The binder covers a patch on its target, an actinomycete protein of peptidase inhibitor family I36, formed by an exposed strand edge, the flanking loops and a short helix. Both structures and outcomes here are computed, so "better" and "worse" reflect predictions rather than measured affinities.

Target sequence: MASLAIPACASGWLCLWEDANGGGRRLIFQSEGWQSLVPYGFERKTSSWRNNQPCSDAAILGDGAGGVLNLGDCAYGASMGSWDNRAVDVGA

Starting minibinder: GALILTIKNYDKMSKKDRKELVKAALQDAAALGAVAAIFEYNGFTDIYPVEKGMKPALFDLSKFDVKPRIQ

Modelled complex:
């Protein structure tokens, strides 16, 4: 049964999903650091996210053209509006 | 490349065994020079990047009910 609540993303993780509402493939970051999404086939694929890193640690998505999106600590984005399928790198 | 593991009996694995499998797969992926370990189960796909500083080690994945491949 698919969850009716926030999609699972373990404590300490940043989770990105290919589809809205935690659907599709899940890409999981366990450590901090800036990196490209290209090696994982996730460039321009992210449509939802959960930042379950320690609550003082925000994460950042970048679009490769100077645009950035802050992913709030201890927060969840079920959809991404103008950022849907846009991110090409991440600072977890 | 990536180390891809198809998990045949995911629902029968304990939480502890799932965590152990993830750690073992990432160490194997690092030893193979792969950039990620990818798990396929029940129609889902989880992608775990190999972290900087991960200690490579060859683990005997045959103790898990998984079907590995390299891509």
């Amino acid at each position: 049964m698919a969850s009716l609540a926030i999609p699972a993303c373990a404590s300490g993780w940043l989770c990105l999903w290919e589809d809205a509402n935690g659907g599709g493939r899940r890409l999981i970051f366990q450590s901090e650091g800036w990196q490209s999404l290209v090696p994982y086939g996730f460039e321009r694929k992210t449509s939802s996210w959960r930042n379950n890193q320690p609550c003082s640690d925000a994460a950042i998505l970048g679009d490769g053209a100077g645009g950035v999106l802050n992913l709030g600590d201890c927060a969840y984005g079920a959809s991404m509006g103008s950022w849907d399928n846009r991110a090409v790198d991440v600072g977890a | 490349g990536a180390l891809i593991l198809t998990i045949k009996n995911y629902d029968k694995m304990s939480k502890k065994d799932r965590k152990e499998l993830v750690k073992a797969a990432l160490q194997d992926a690092a030893a193979l020079g792969a950039v990620a370990a990818i798990f396929e189960y029940n129609g889902f796909t989880d992608i775990y990047p190999v972290e900087k500083g991960m200690k490579p080690a060859l683990f005997d994945l045959s103790k898990f009910d998984v079907k590995p491949r390299i891509q």

The binder's third strand pairs with the target's strand through backbone hydrogen bonds, from binder Thr45 to target Arg26 and from binder Ile47 to target Arg26 and Ile28. Each candidate is made from, and compared with, the reference: the best design so far, initially the starting one. All replacements are in the binder.

## Positions 41 and 45

What do Tyr41Asp and Thr45Lys do together?

They are predicted to weaken binding greatly, and no reliable pose emerges. In the reference, binder Tyr41 only grazes target Arg26, while Thr45 rests against target Arg25. Lysine could be repelled by these arginines, but losing the tyrosine ring may also disturb the binder's second strand.

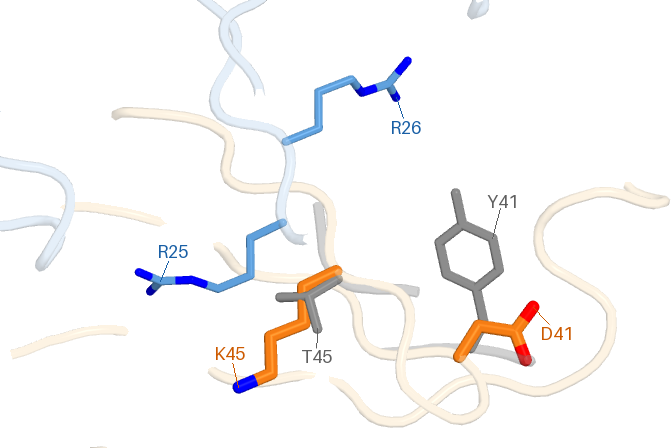
Thr45Lys and Tyr41Asp near target Arg25 and Arg26, with old side chains gray, new ones orange and target residues blue. Throughout, dashed lines are the polar contacts of just the one model drawn; a bond that most other predictions lack is treated as absent in the text.

## Positions 35 and 48

How does a candidate with Val35Phe and Tyr48Val fare?

It is a poorer predicted binder. In a binder loop, Phe35 keeps valine's contact with target Tyr40 and adds Pro39, and binder Ile47 now reaches Tyr40 too. However, Tyr48 lay against target Trp13, Ile28 and Gln30, whereas Val48 touches only Ile28. Losing the ring's coverage plausibly outweighs the additions.

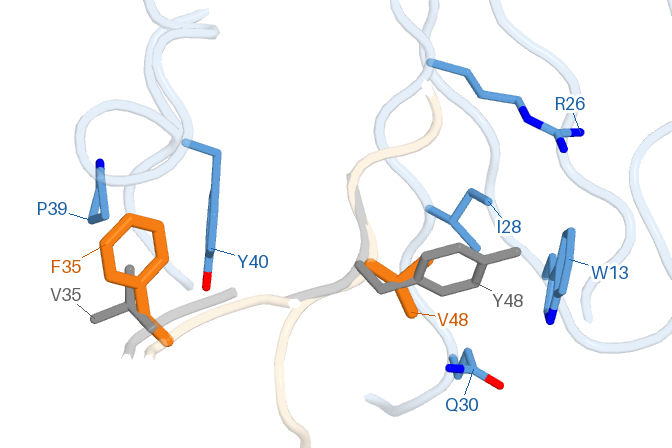
Tyr48Val and Val35Phe with target Trp13, Ile28, Gln30, Pro39 and Tyr40.

## Positions 35 and 46

What follows from Val35Met with Asp46Gln?

A large predicted loss follows, with no dependable placement of the binder. Binder Asp46 forms a salt bridge with target Arg26 and leans on Ile28. Neutral glutamine cannot supply that charge pairing, though the longer methionine might also fit poorly beside target Tyr40.

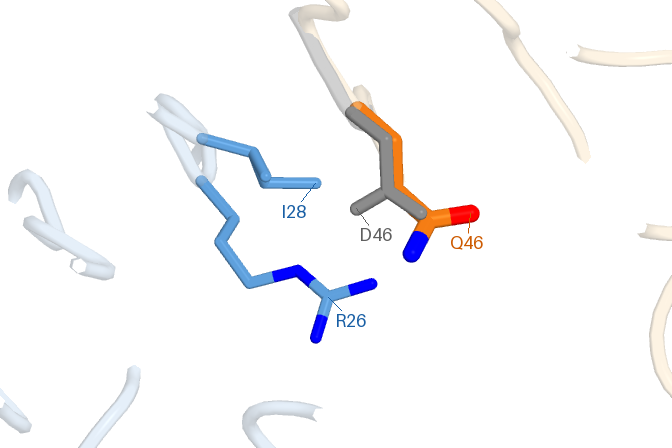
Asp46Gln, overlaid on the reference pose, beside target Arg26 and Ile28.

## Positions 45 and 49

What is the effect of Thr45Tyr and Pro49Leu?

The predicted effect is strongly negative, and the pose becomes uncertain. Binder Pro49, in the pairing strand, nestles against target Leu27, Phe29 and Tyr40. Leucine is also nonpolar, but may not match proline's compact shape and constrained backbone. The bulky tyrosine beside target Arg25 is another possible cause.

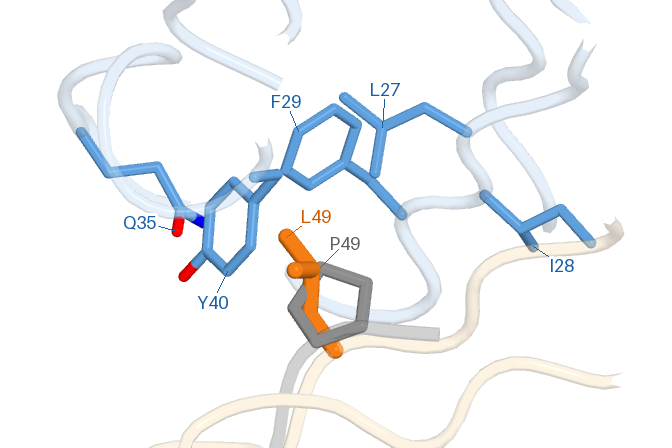
Pro49Leu, overlaid on the reference pose, among target Leu27, Phe29 and Tyr40.

## Positions 36 and 45

What happens when Ala36Val accompanies Thr45Tyr?

This candidate is predicted to bind much worse and has no trustworthy pose. Binder Ala36, in the second strand, touches target Tyr40, where valine could cause crowding. The recurrence of Thr45Tyr casts suspicion on it, although it has not appeared alone.

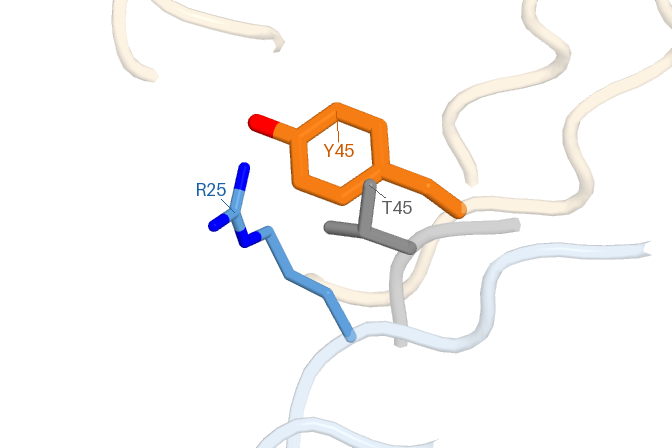
Thr45Tyr, overlaid on the reference pose, next to target Arg25.

## Positions 45 and 46

How do Thr45Asp and Asp46Leu affect the design?

Binding is predicted to weaken sharply, leaving the complex ill defined. The pair shifts a negative charge one position along the binder's strand. Neighboring strand side chains point to opposite faces, so Asp45 probably cannot take over the salt bridge to target Arg26, which leucine cannot make.

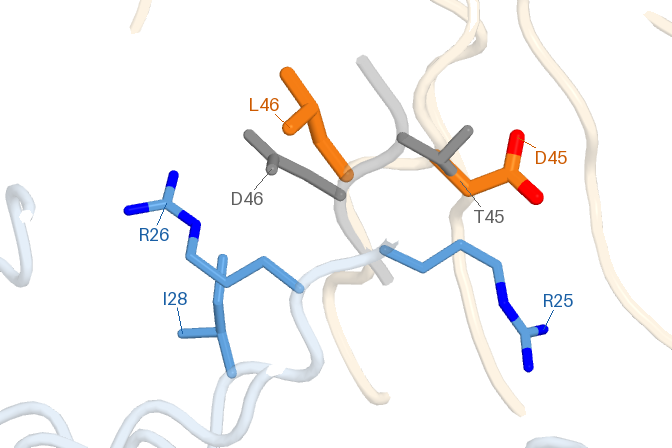
Asp46Leu and Thr45Asp, overlaid on the reference pose, with target Arg25, Arg26 and Ile28.

## Positions 9 and 22

What comes of Asn9Asp and Val22Ile?

The result is a better predicted binder, which becomes the reference. Val22, in the binder's first helix, had no lasting target contact, but the slightly longer isoleucine reaches target Trp13. Nonpolar packing on that ring is a plausible source of the gain. Binder loop position 9 stays off the target, although Asp9 could contribute indirectly.

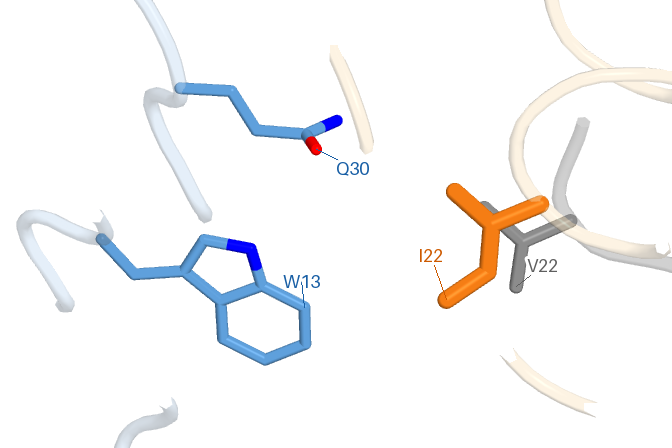
Val22Ile near target Trp13 and Gln30.

## Positions 26, 49 and 51

How does the combination of Leu26Tyr, Pro49Met and Glu51Trp compare?

It is a far poorer predicted binder, without a credible pose. In the reference, the binder's helical Leu26 merely brushes target Gln30, while its loop residue Glu51 hydrogen-bonds to the backbone of target Gln30 and Ser31 and to the Ser31 side chain. Tryptophan lacks glutamate's acceptor oxygens, and methionine removes proline's snug fit. Any of the three larger residues could be responsible.

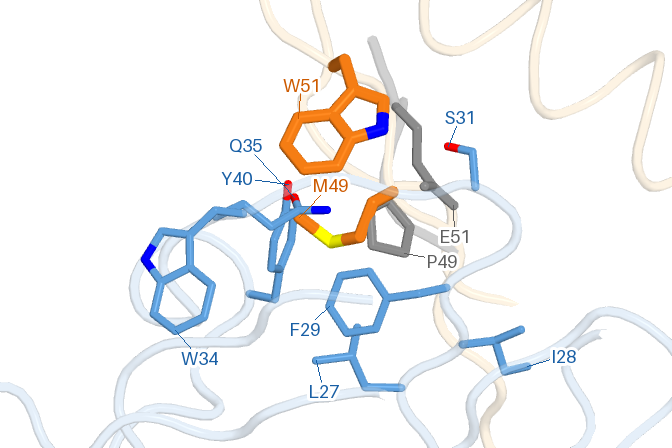
Glu51Trp and Pro49Met, overlaid on the reference pose, near target Leu27, Phe29, Ser31 and Tyr40.

## Positions 41, 47 and 51

What do Tyr41Val, Ile47Arg and Glu51Pro bring?

They bring a large predicted loss, and the binder's position is unresolved. Binder Ile47 sits mid-strand against target Arg25, Leu27 and Phe42. Arginine would put a positive charge into this largely nonpolar site, beside another arginine. Pro51 also gives up glutamate's hydrogen bonding and Val41 removes a ring, so the causes cannot be separated.

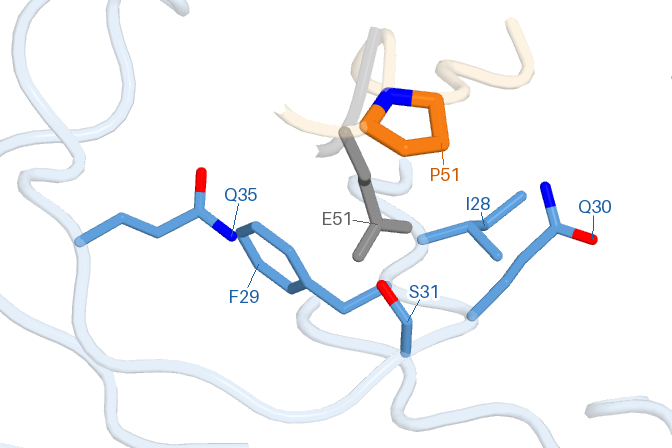
Glu51Pro, overlaid on the reference pose, beside target Phe29, Gln30 and Ser31.

## Positions 46 and 49

Where do Asp46Asn and Pro49Tyr leave the design?

It is predicted to bind far worse, with no convincing arrangement of the two chains. Asparagine keeps aspartate's size but lacks the charge that pairs with target Arg26. Tyrosine may be too large for proline's place among target Leu27, Phe29 and Tyr40.

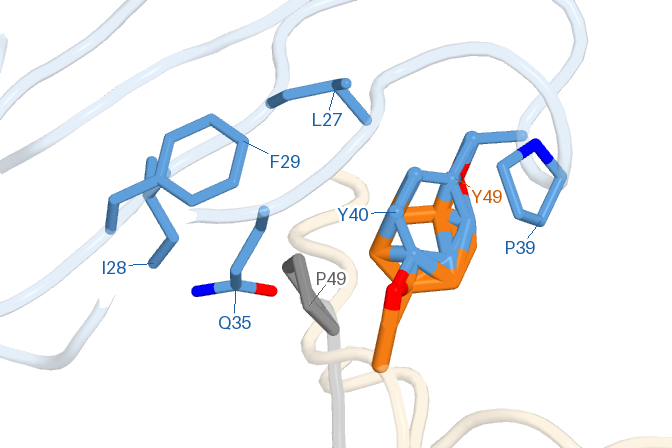
Pro49Tyr with target Leu27, Phe29, Pro39 and Tyr40.

## Positions 45 and 51

What results from pairing Thr45Asp with Glu51Ala?

The predicted effect is negative and large. Binder Asp45 keeps the backbone hydrogen bond to target Arg26 but loses threonine's packing on Arg25, so an opposite charge appears to be no substitute. Ala51 loses glutamate's contacts with target Gln30 and Ser31. This candidate cannot show which loss matters more.

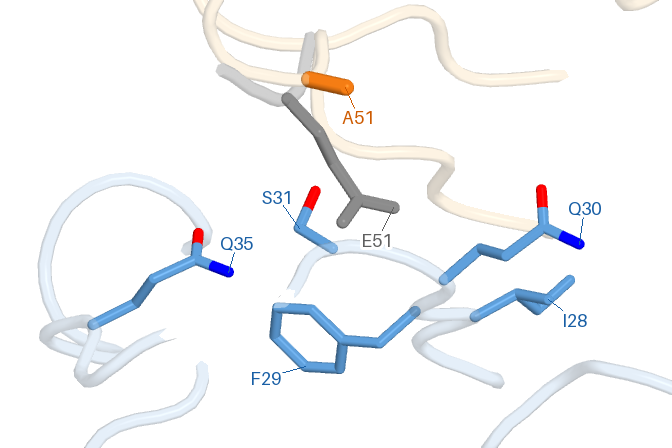
Glu51Ala near target Phe29, Gln30 and Ser31.

## Positions 31 and 51

How do Ala31Asp and Glu51Lys perform?

Together they make a much poorer predicted binder. Binder Lys51 only skims target Gln30 and Glu32, without glutamate's hydrogen bonds. Binder position 31 makes no persistent target contact before or after, but aspartate is less favorable in a helix than alanine and could unsettle the fold.

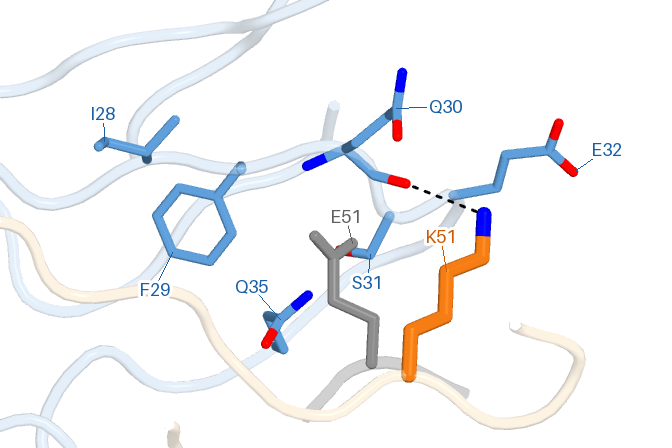
Glu51Lys beside target Gln30, Ser31 and Glu32.

## Positions 28 and 67

What is the outcome of Asp28Asn with Lys67Glu?

The pair is predicted to strengthen binding, and both replacements enter the reference. Binder position 28 lies in the first helix and position 67 in the fourth strand. Neither touches the target consistently in either form, so the contacts do not explain the gain.

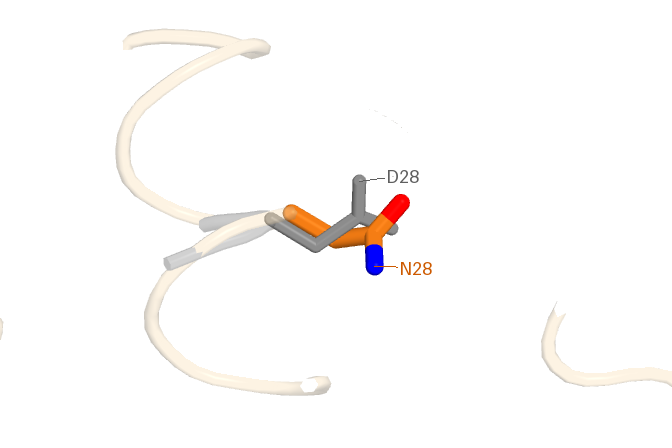
Asp28Asn, with no target residue close enough to be drawn.

## Positions 15, 44 and 59

What changes with Lys15Asp, Phe44Glu and Phe59Lys?

This candidate is predicted to bind better and becomes the reference. The positions lie in the binder's first helix, third strand and a loop, respectively, all without lasting target contact before or after. Binder Glu51 even loses its hydrogen bond to the target's Ser31 side chain. A more negative binder might suit target Arg25 and Arg26, but the contacts offer no explanation.

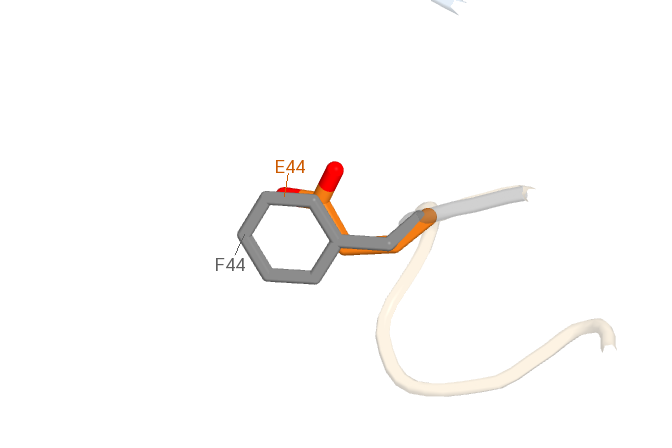
Phe44Glu, with no target residue near enough to appear.

## Positions 45 and 51 again

How does the design respond to Thr45Leu and Glu51Arg?

A large predicted loss results. Binder Leu45 preserves both the packing on target Arg25 and the backbone bond to Arg26. Arg51 trades glutamate's packing on target Phe29, Gln30 and Ser31, and its bonds to the backbone there, for a hydrogen bond to Gln30 and a salt bridge with Glu32. A new salt bridge thus guarantees nothing, and the contacts leave the size of the loss unexplained.

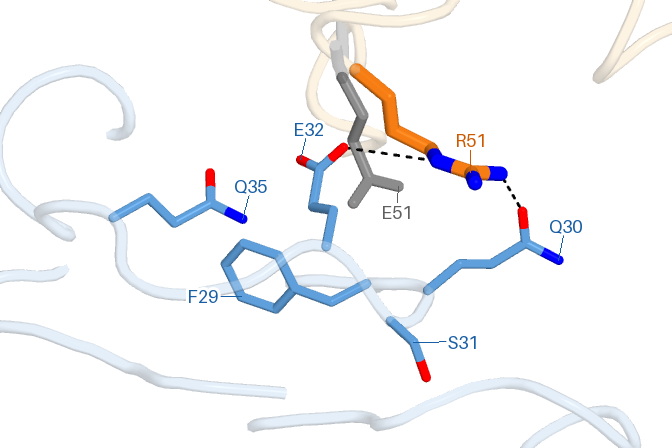
Glu51Arg with target Gln30, Ser31 and Glu32.

## Positions 48 and 51

What do Tyr48Phe and Glu51Ala do in combination?

Predicted binding is essentially unchanged, and the reference stays. Binder Phe48 covers target Trp13 and Ile28 as tyrosine does, suggesting that the ring matters more than the hydroxyl. Ala51 retains only a faint touch on target Ser31. Glutamate's contacts therefore seem dispensable here, which points toward Thr45Asp in the earlier loss with Glu51Ala, although the reference has since changed and Phe48 could be compensating.

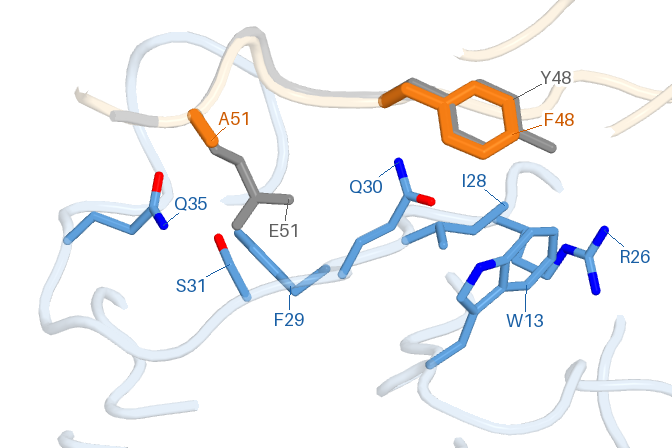
Tyr48Phe and Glu51Ala with target Trp13, Ile28, Gln30 and Ser31.

The best design overall carries Asn9Asp, Lys15Asp, Val22Ile, Asp28Asn, Phe44Glu, Phe59Lys and Lys67Glu. It is predicted to bind far better than the starting design, with a confidently modelled interface.

Final sequence: GALILTIKDYDKMSDKDRKELIKAALQNAAALGAVAAIFEYNGETDIYPVEKGMKPALKDLSKFDVEPRIQ

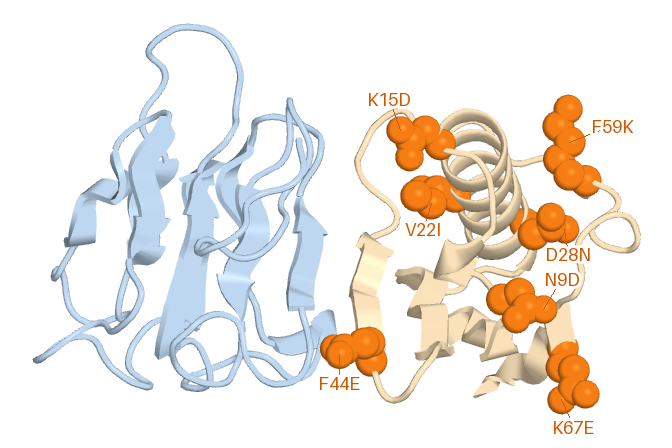
The final complex, with the target pale blue, the binder pale orange and side chains that differ from the start as orange spheres.

Because replacements always come in groups, the preferences at single positions are inferences. The predictions favor a binder strand paired with the target's Arg26 to Ile28 edge. Along it, they favor threonine at 45 against target Arg25, aspartate at 46 for Arg26, nonpolar isoleucine at 47 against Leu27 and Phe42, an aromatic ring at 48 over Trp13 and Ile28, and compact proline at 49 against Leu27, Phe29 and Tyr40.

Around that strand, the favored design keeps small nonpolar residues at binder positions 35 and 36 beside target Tyr40, and has isoleucine at 22 reaching target Trp13. Binder position 51 takes glutamate, though alanine can be tolerated. The predictions argue against replacing binder Thr45, neutralizing Asp46, charging position 47, shrinking 48, enlarging 49, or placing a bulky or positive side chain at 51.